Designing a minibinder for a DJ-1/PfpI domain-containing protein from Bacillus cereus

Target sequence: MSKIVVIITNMFEDSEYSKPVNAFKKAGHKIIRVGLKEGEVVKGKKKGTPVKIDKAVTDVSVEDFDALLIPGGYSPDKLRANEDAVKFTKEFAESGKPIFSICHGPQLLITADVLKGRKITGWKSIIQI

Starting binder, 63 residues: QLDTRLYKAKDKNGRVVMPMIFKDAPESLRKLVLLEMLDDEYASIEEIPDDEDDEDYGVYDFN

Computed backbone of the complex, before any changes:
């Protein structure tokens, strides 16, 4: 049993949260939602899927988790403006633990500067920004 | 496993609709997530070749 951290805020793509979270839960993993403020309910951009934040990013350590999920949508763009979210993401990537970055999720990884020396993919519109 | 795997999801017409980056993830976890992502919207998912350069997306050496 592993603890999967989902780093997430408002305007995430509903299915890019729901589908991988459901897959992890079916496999017996635990999901911890980490965002900007503990207890905040953030909403998906397409269907308004509510997600309650379990812990603020300032209140967790990489040691608490086994893997990181970054759903896409506009959530990664909002997260990369937050210094604590970027710091947590950078530390997570440096630990060598698995990261699953979906759609626009790479915006956060790029800002955290953790892809150096690796081949990456992404939409040209977000990579060039 | 210390690798970065690059995937593209295609719609039913074969158009690429979503690129993805899985960093340092073991094969069993990658397959778990990729299988669940398949549906009407994402009809197939395949790994992206290292030299692919499409008009809308591509593979980049990040330095």
């Amino acid at each position: 049993m592993s603890k999967i951290v989902v780093i997430i805020t408002n305007m995430f793509e509903d299915s890019e949260y729901s589908k991988p979270v459901n897959a992890f839960k079916k496999a017996g993993h635990k999901i911890i939602r980490v965002g900007l403020k503990e207890g905040e309910v953030v909403k998906g951009k397409k269907k308004g899927t509510p997600v309650k934040i379990d812990k603020a990013v300032t209140d967790v350590s990489v040691e608490d988790f086994d893997a990181l999920l970054i759903p896409g949508g506009y959530s990664p763009d909002k997260l990369r403006a937050n210094e604590d979210a970027v710091k947590f993401t950078k530390e997570f990537a440096e630990s060598g633990k698995p990261i699953f970055s979906i759609c626009h999720g790479p915006q956060l990884l790029i800002t955290a500067d953790v892809l150096k020396g690796r081949k990456i993919t992404g939409w040209k519109s977000i990579i060039q920004i | 496993q210390l690798d970065t795997r690059l995937y593209k999801a295609k719609d039913k017409n074969g158009r690429v609709v979503m690129p993805m980056i899985f960093k340092d993830a073991p094969e069993s976890l990658r397959k778990l997530v990729l299988l669940e992502m398949l549906d009407d919207e994402y009809a197939s998912i395949e790994e992206i070749p290292d030299d692919e350069d499409d008009e809308d997306y591509g593979v980049y050496d990040f330095n």

In the starting model, the binder's second strand pairs with the target strand running from I99 to C103. Its fourth strand follows target G117 to W123, and its first helix lies against target K19 to A27. All structures here are computed, and every effect on binding is a prediction drawn from the modelled interface rather than a measurement. Each design changes binder residues in the template, meaning the best design so far.

The first design is I21T/D24N. Binder I21, in the second strand, rests against target P106, I120 and T121, while loop residue D24 forms a salt bridge with target R118. Would this design bind more weakly than the template, or more strongly? Probably neither: they are predicted to be roughly equal, so the template stays. T21 and N24 hydrogen-bond to the backbones of target T121 and G96 respectively, perhaps offsetting the lost packing and salt bridge.

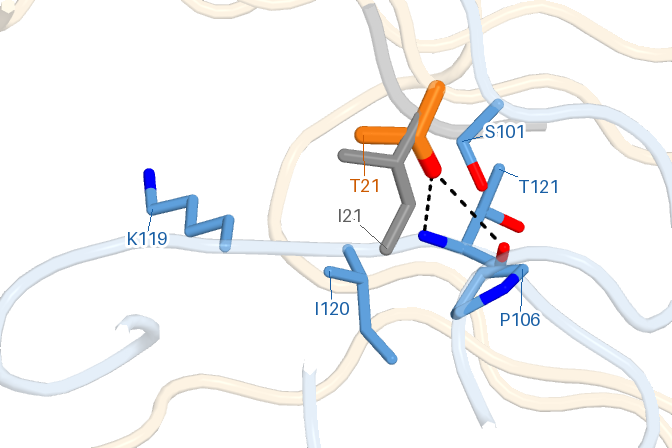
I21T near target S101, P106, I120 and T121, with the old side chain gray, the new one orange and target residues blue. In every panel, a dashed line is a polar contact in that particular model; only those that persist from model to model count as bonds in the text.

In K23L/M37F, the second-strand lysine being replaced touches target I99 and R118 and hydrogen-bonds to the A93 backbone. The helix methionine meets target K19 and P20. Briefly, what happens to binding? It is predicted to improve greatly, and this becomes the template. L23 keeps the packing without placing a positive charge beside target R118, and F37 additionally reaches target E16 and I102. Less repulsion, fuller packing or both could be responsible.

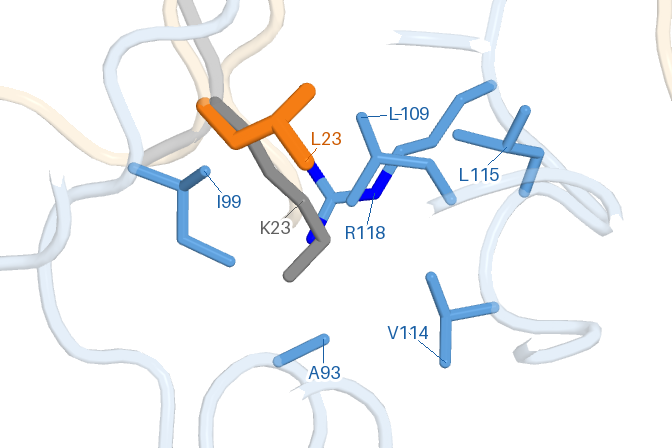
K23L near target A93, I99 and R118.

Binder P19, in the second strand, pairs with the backbone of target C103 and lies against G122 and W123. True or false: P19L would favor binding. True, by the prediction, and L19 joins the template. Leucine keeps the same partners, so its advantage may be that it suits a strand better than proline does.

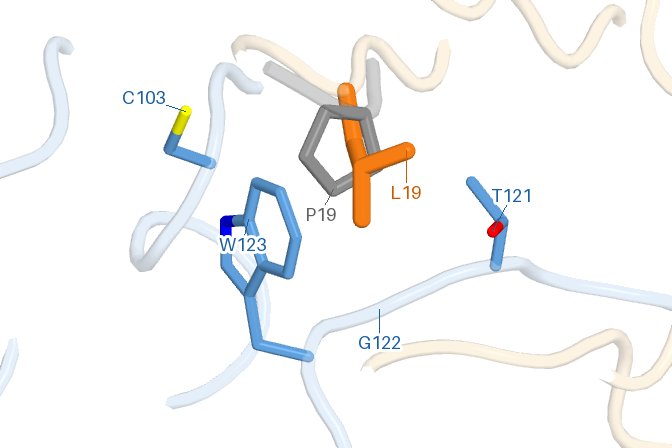
P19L near target C103, G122 and W123.

Next is E36I/Y60D. Helix residue E36 hydrogen-bonds to target N22 and forms a salt bridge with K26. Binder Y60, in the fourth strand, pairs with target I120 and touches G122 and I127. Weaker binding, or stronger? Far weaker, the prediction says, and the template stays. I36 touches only target A23, D60 has no lasting contact, and the binder shifts position. Either loss could be the cause.

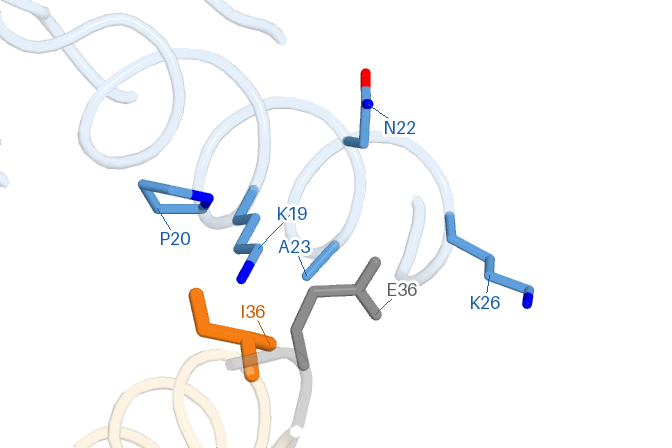
E36I near target K19, N22, A23 and K26.

Y60L alone removes the ring that meets target G122 and I127. What does it do to binding? Essentially nothing in the prediction, so Y60 stays. Leucine loses those contacts but retains the backbone hydrogen bond with target I120, suggesting that strand pairing matters more here than the ring.

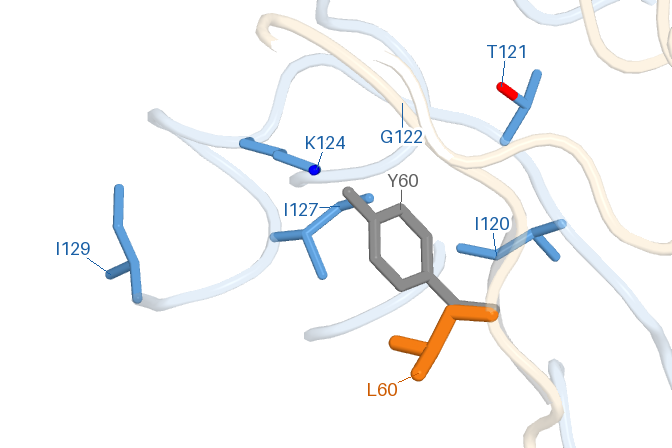
Y60L near target I120, G122 and I127.

D24P replaces the loop aspartate paired with target R118. True or false: this would favor binding. False; predicted binding is far worse, and D24 stays. Proline only grazes target G96, K97, P98 and R118. The salt bridge is gone, but I21T/D24N loses it too without a net penalty, so proline's restriction of the loop probably contributes.

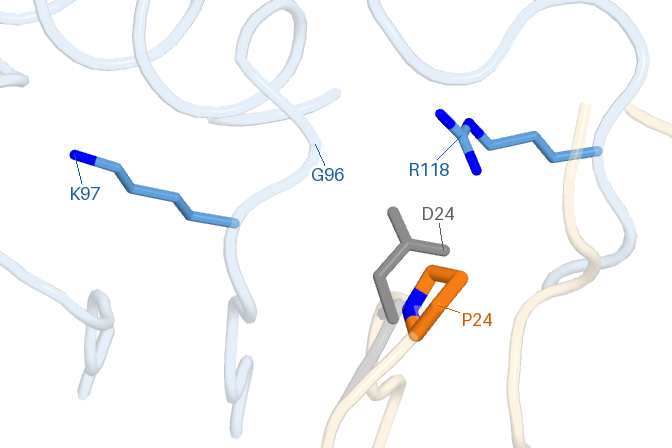
D24P near target G96, K97 and R118.

L32T/F37D alters the helix, where L32 contacts target A23, F24 and A27, and binder F37 covers target E16, K19, P20 and I102. Would binding weaken or strengthen? Probably neither; it is computed to be about equal, and the template stays. T32 loses target A27, and D37 hardly reaches target K19. The contacts do not explain why so much lost packing is tolerated.

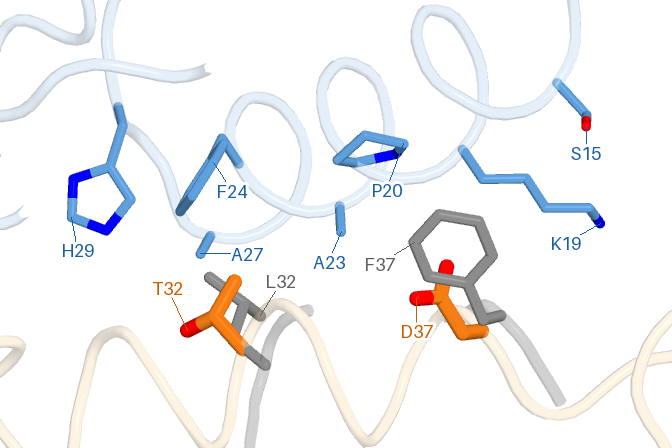
L32T/F37D near target K19, P20, A23, F24 and A27.

L19V/F37W replaces the strand leucine lying on target G122 and W123 and enlarges the helix ring over target P20 and I102. The effect on binding? A large predicted impairment, so neither change is kept. Both residues retain their partners, with V19 adding target T121 and W37 adding target S15. Lost contacts therefore offer no explanation, though the branched valine or bulky tryptophan may fit awkwardly.

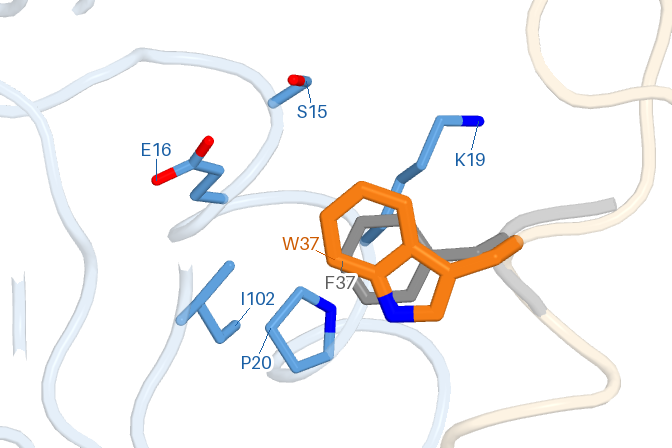
F37W near target S15, E16, K19, P20 and I102.

E55D shortens a loop residue that only brushes target K124. True or false: this would favor binding. False; predicted binding is about the same, and E55 stays. Aspartate keeps the charge and the marginal contact, which probably explains the indifference.

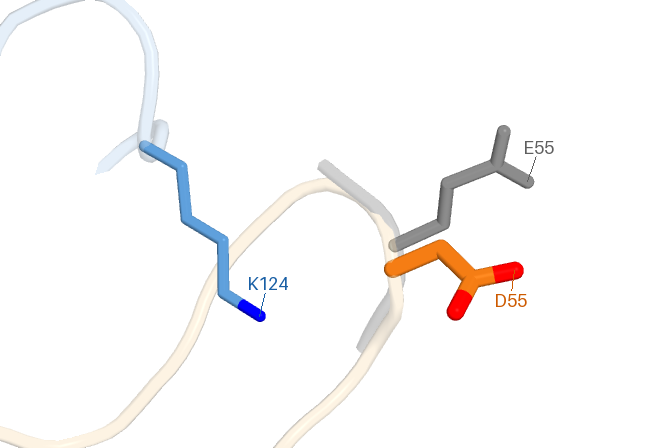
E55D near target K124.

M18L/I21T changes two second-strand residues. M18 sits against target I102 and C103, and binder I21 against target P106, I120 and T121. Would this bind more weakly or more strongly? More strongly, by the prediction, and both changes enter the template. L18 also reaches target E16, while T21 gives up target P106 and hydrogen-bonds to the T121 backbone. Either new contact may help, as neither change is tested alone.

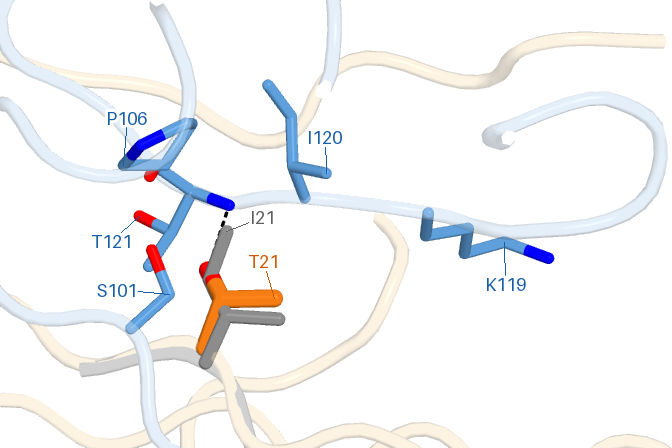
I21T near target S101, P106, I120 and T121.

R30K replaces a helix arginine at the very edge of contact with target F100. What happens to binding? No real effect is predicted, and R30 stays. Lysine is also positive and just as peripheral, so the target probably sees little difference.

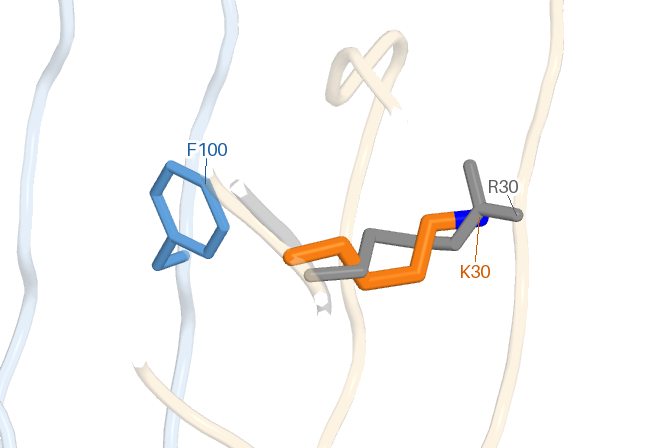
R30K near target F100.

Consider L23M/D53N. Strand residue L23 rests on target I99 and R118, and binder D53 forms a salt bridge from a loop to target K124. True or false: the pair would favor binding. False; it is modelled as roughly unchanged, and the template stays. M23 extends to target L109 and L115, while N53 holds target K124 by a hydrogen bond. Both changes may be mild, or they may cancel.

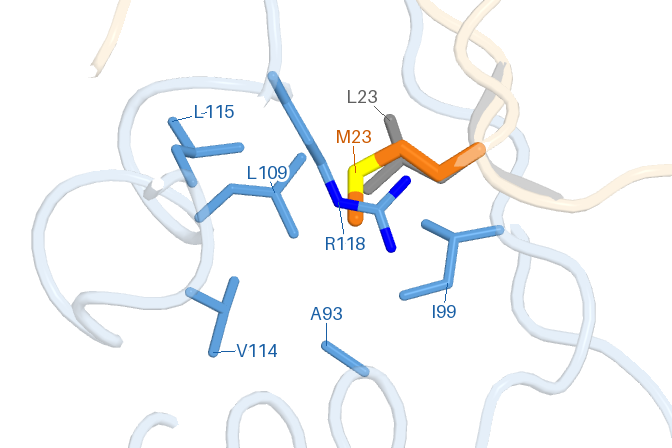
L23M near target I99, L109, L115 and R118.

L32M changes the helix leucine facing target A23, F24 and A27. Weaker or stronger? Probably neither, with predicted binding about level, so L32 stays. Methionine meets the same residues and appears to do the same nonpolar job.

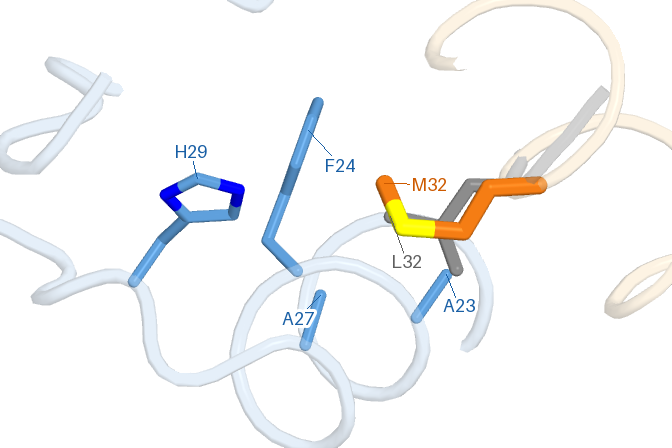
L32M near target A23, F24 and A27.

D24N/E36F removes two binder acids, one paired with target R118 and the other with target K26 and N22. How does binding respond? It is predicted to suffer, and the template stays. N24 hydrogen-bonds to the backbone of target G96, and F36 lies on target N22, A23 and K26 without the former polar bonds. D24N is tolerated alongside I21T, which casts suspicion on E36F without isolating it.

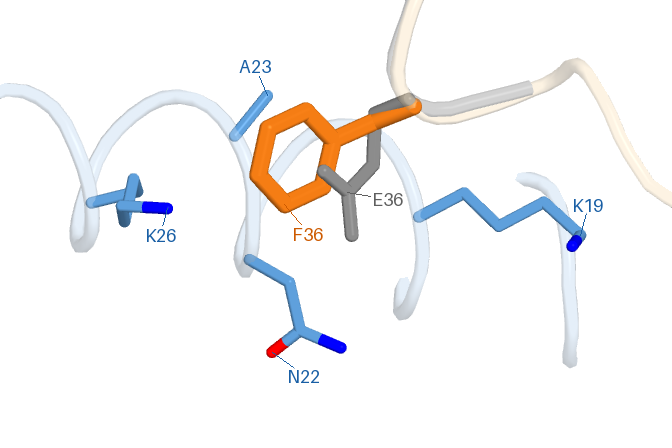
E36F near target K19, N22, A23 and K26.

Y57K/F62I replaces two rings in the fourth strand. Y57 leans on target W123, while binder F62 nestles among target I110, L115 and I120 and pairs with the backbone of G117 and R118. True or false: this would favor binding. False; it is predicted to disfavor binding, and both rings stay. Neither replacement holds a steady contact, suggesting that one or both rings help fasten this strand to the target.

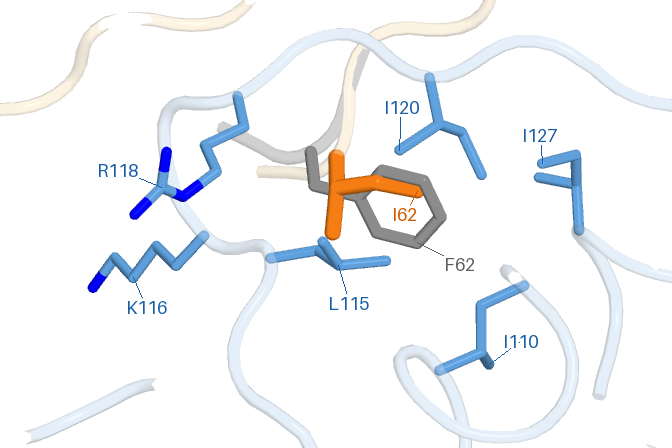
F62I near target I110, L115, R118 and I120.

T4Q lengthens a first-strand residue that hydrogen-bonds to target R118. Would binding be weaker or stronger? It is expected to be roughly equal, so T4 stays. Glutamine lies along target R118 and K119, and the backbone of binder D3 picks up a hydrogen bond to target R118, possibly compensating.

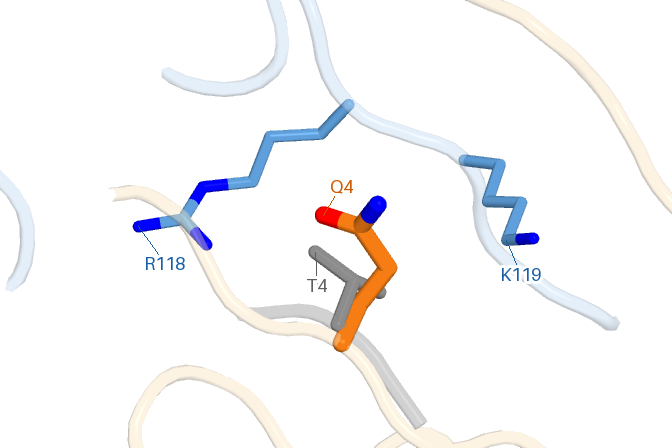
T4Q near target R118 and K119.

L19P returns proline to the second strand, where leucine touches target G122 and W123. And binding? It is impaired in the prediction, so L19 stays. Proline keeps the backbone bond to target C103 and even adds packing against C103 and T121. This agrees with the P19L result and suggests that strand geometry outweighs extra contact.

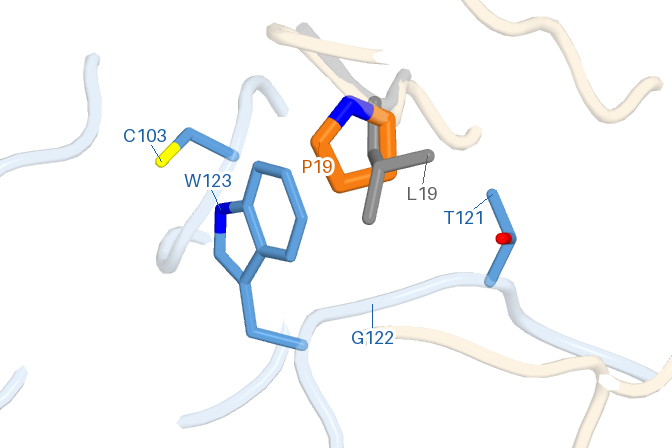
L19P near target C103, T121, G122 and W123.

L6R/L18E puts charges on two strands. Binder L6 touches target K119, I120 and T121, and binder L18 touches target E16, I102 and C103. True or false: this would favor binding. False; predicted binding is about the same, and the template stays. R6 keeps its packing and hydrogen-bonds to the backbone of target K119. That may offset E18 losing target C103 and sitting near the like charge of E16.

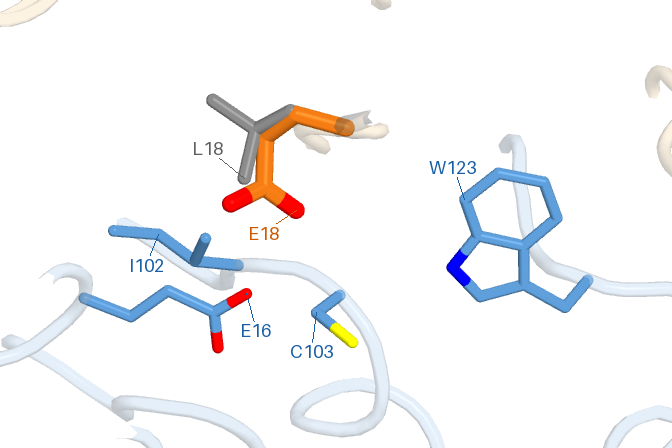
L18E near target E16, I102 and C103.

D56G/Y57P changes the entry to the fourth strand. Both original residues lie against target W123, and D56 also shares a backbone hydrogen bond with target K124. Weaker or stronger? Weaker, according to the prediction, and the template stays. Neither new residue keeps a stable contact, and binder D53 loses its salt bridge to target K124. Flexible glycine beside restrictive proline may unsettle the whole segment.

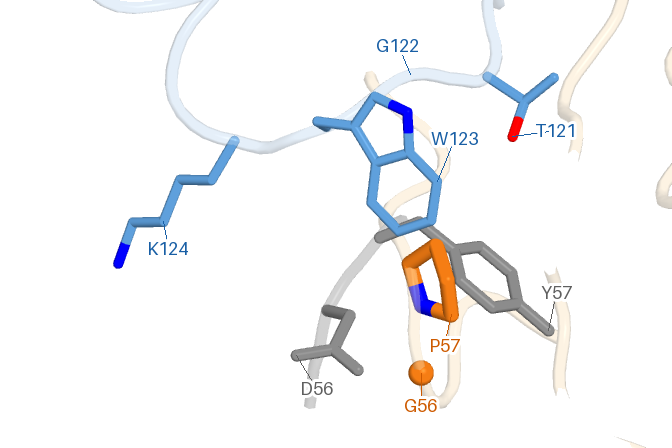
D56G/Y57P near target T121, G122, W123 and K124.

The best design overall carries M18L/P19L/I21T/K23L/M37F and is predicted to bind far better than the starting binder.

Final sequence: QLDTRLYKAKDKNGRVVLLMTFLDAPESLRKLVLLEFLDDEYASIEEIPDDEDDEDYGVYDFN

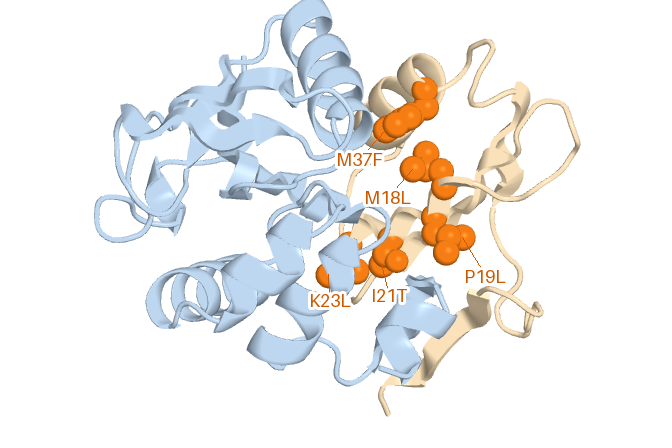
The final complex, with the target pale blue, the binder pale orange and side chains that differ from the start shown as orange spheres.

For this target, the predictions favor a binder that pairs backbone to backbone along two stretches: binder positions 19, 21 and 23 with target C103, S101 and I99, and binder positions 56 to 62 with target K124 back to G117. The clearest side-chain preference is leucine over proline at 19. Leucine at 18 with threonine at 21 is favored as a pair, as is leucine at 23, uncharged beside target R118, with phenylalanine at 37.

The predictions also favor keeping an acid at binder position 36 facing target K26, aspartate at 56 and a ring at 57 against target W123, and a ring at 62 in the nonpolar patch of target I110, L115 and I120, although all of this evidence comes from paired changes. Binder positions 4, 30, 32 and 55 accept the substitutions tried, and 60 accepts leucine with its backbone bond intact. The changes to avoid, on these predictions, are proline at 19 or 24, the L19V/F37W combination, and pairs that remove the acid at 36 or loosen the fourth strand from the target.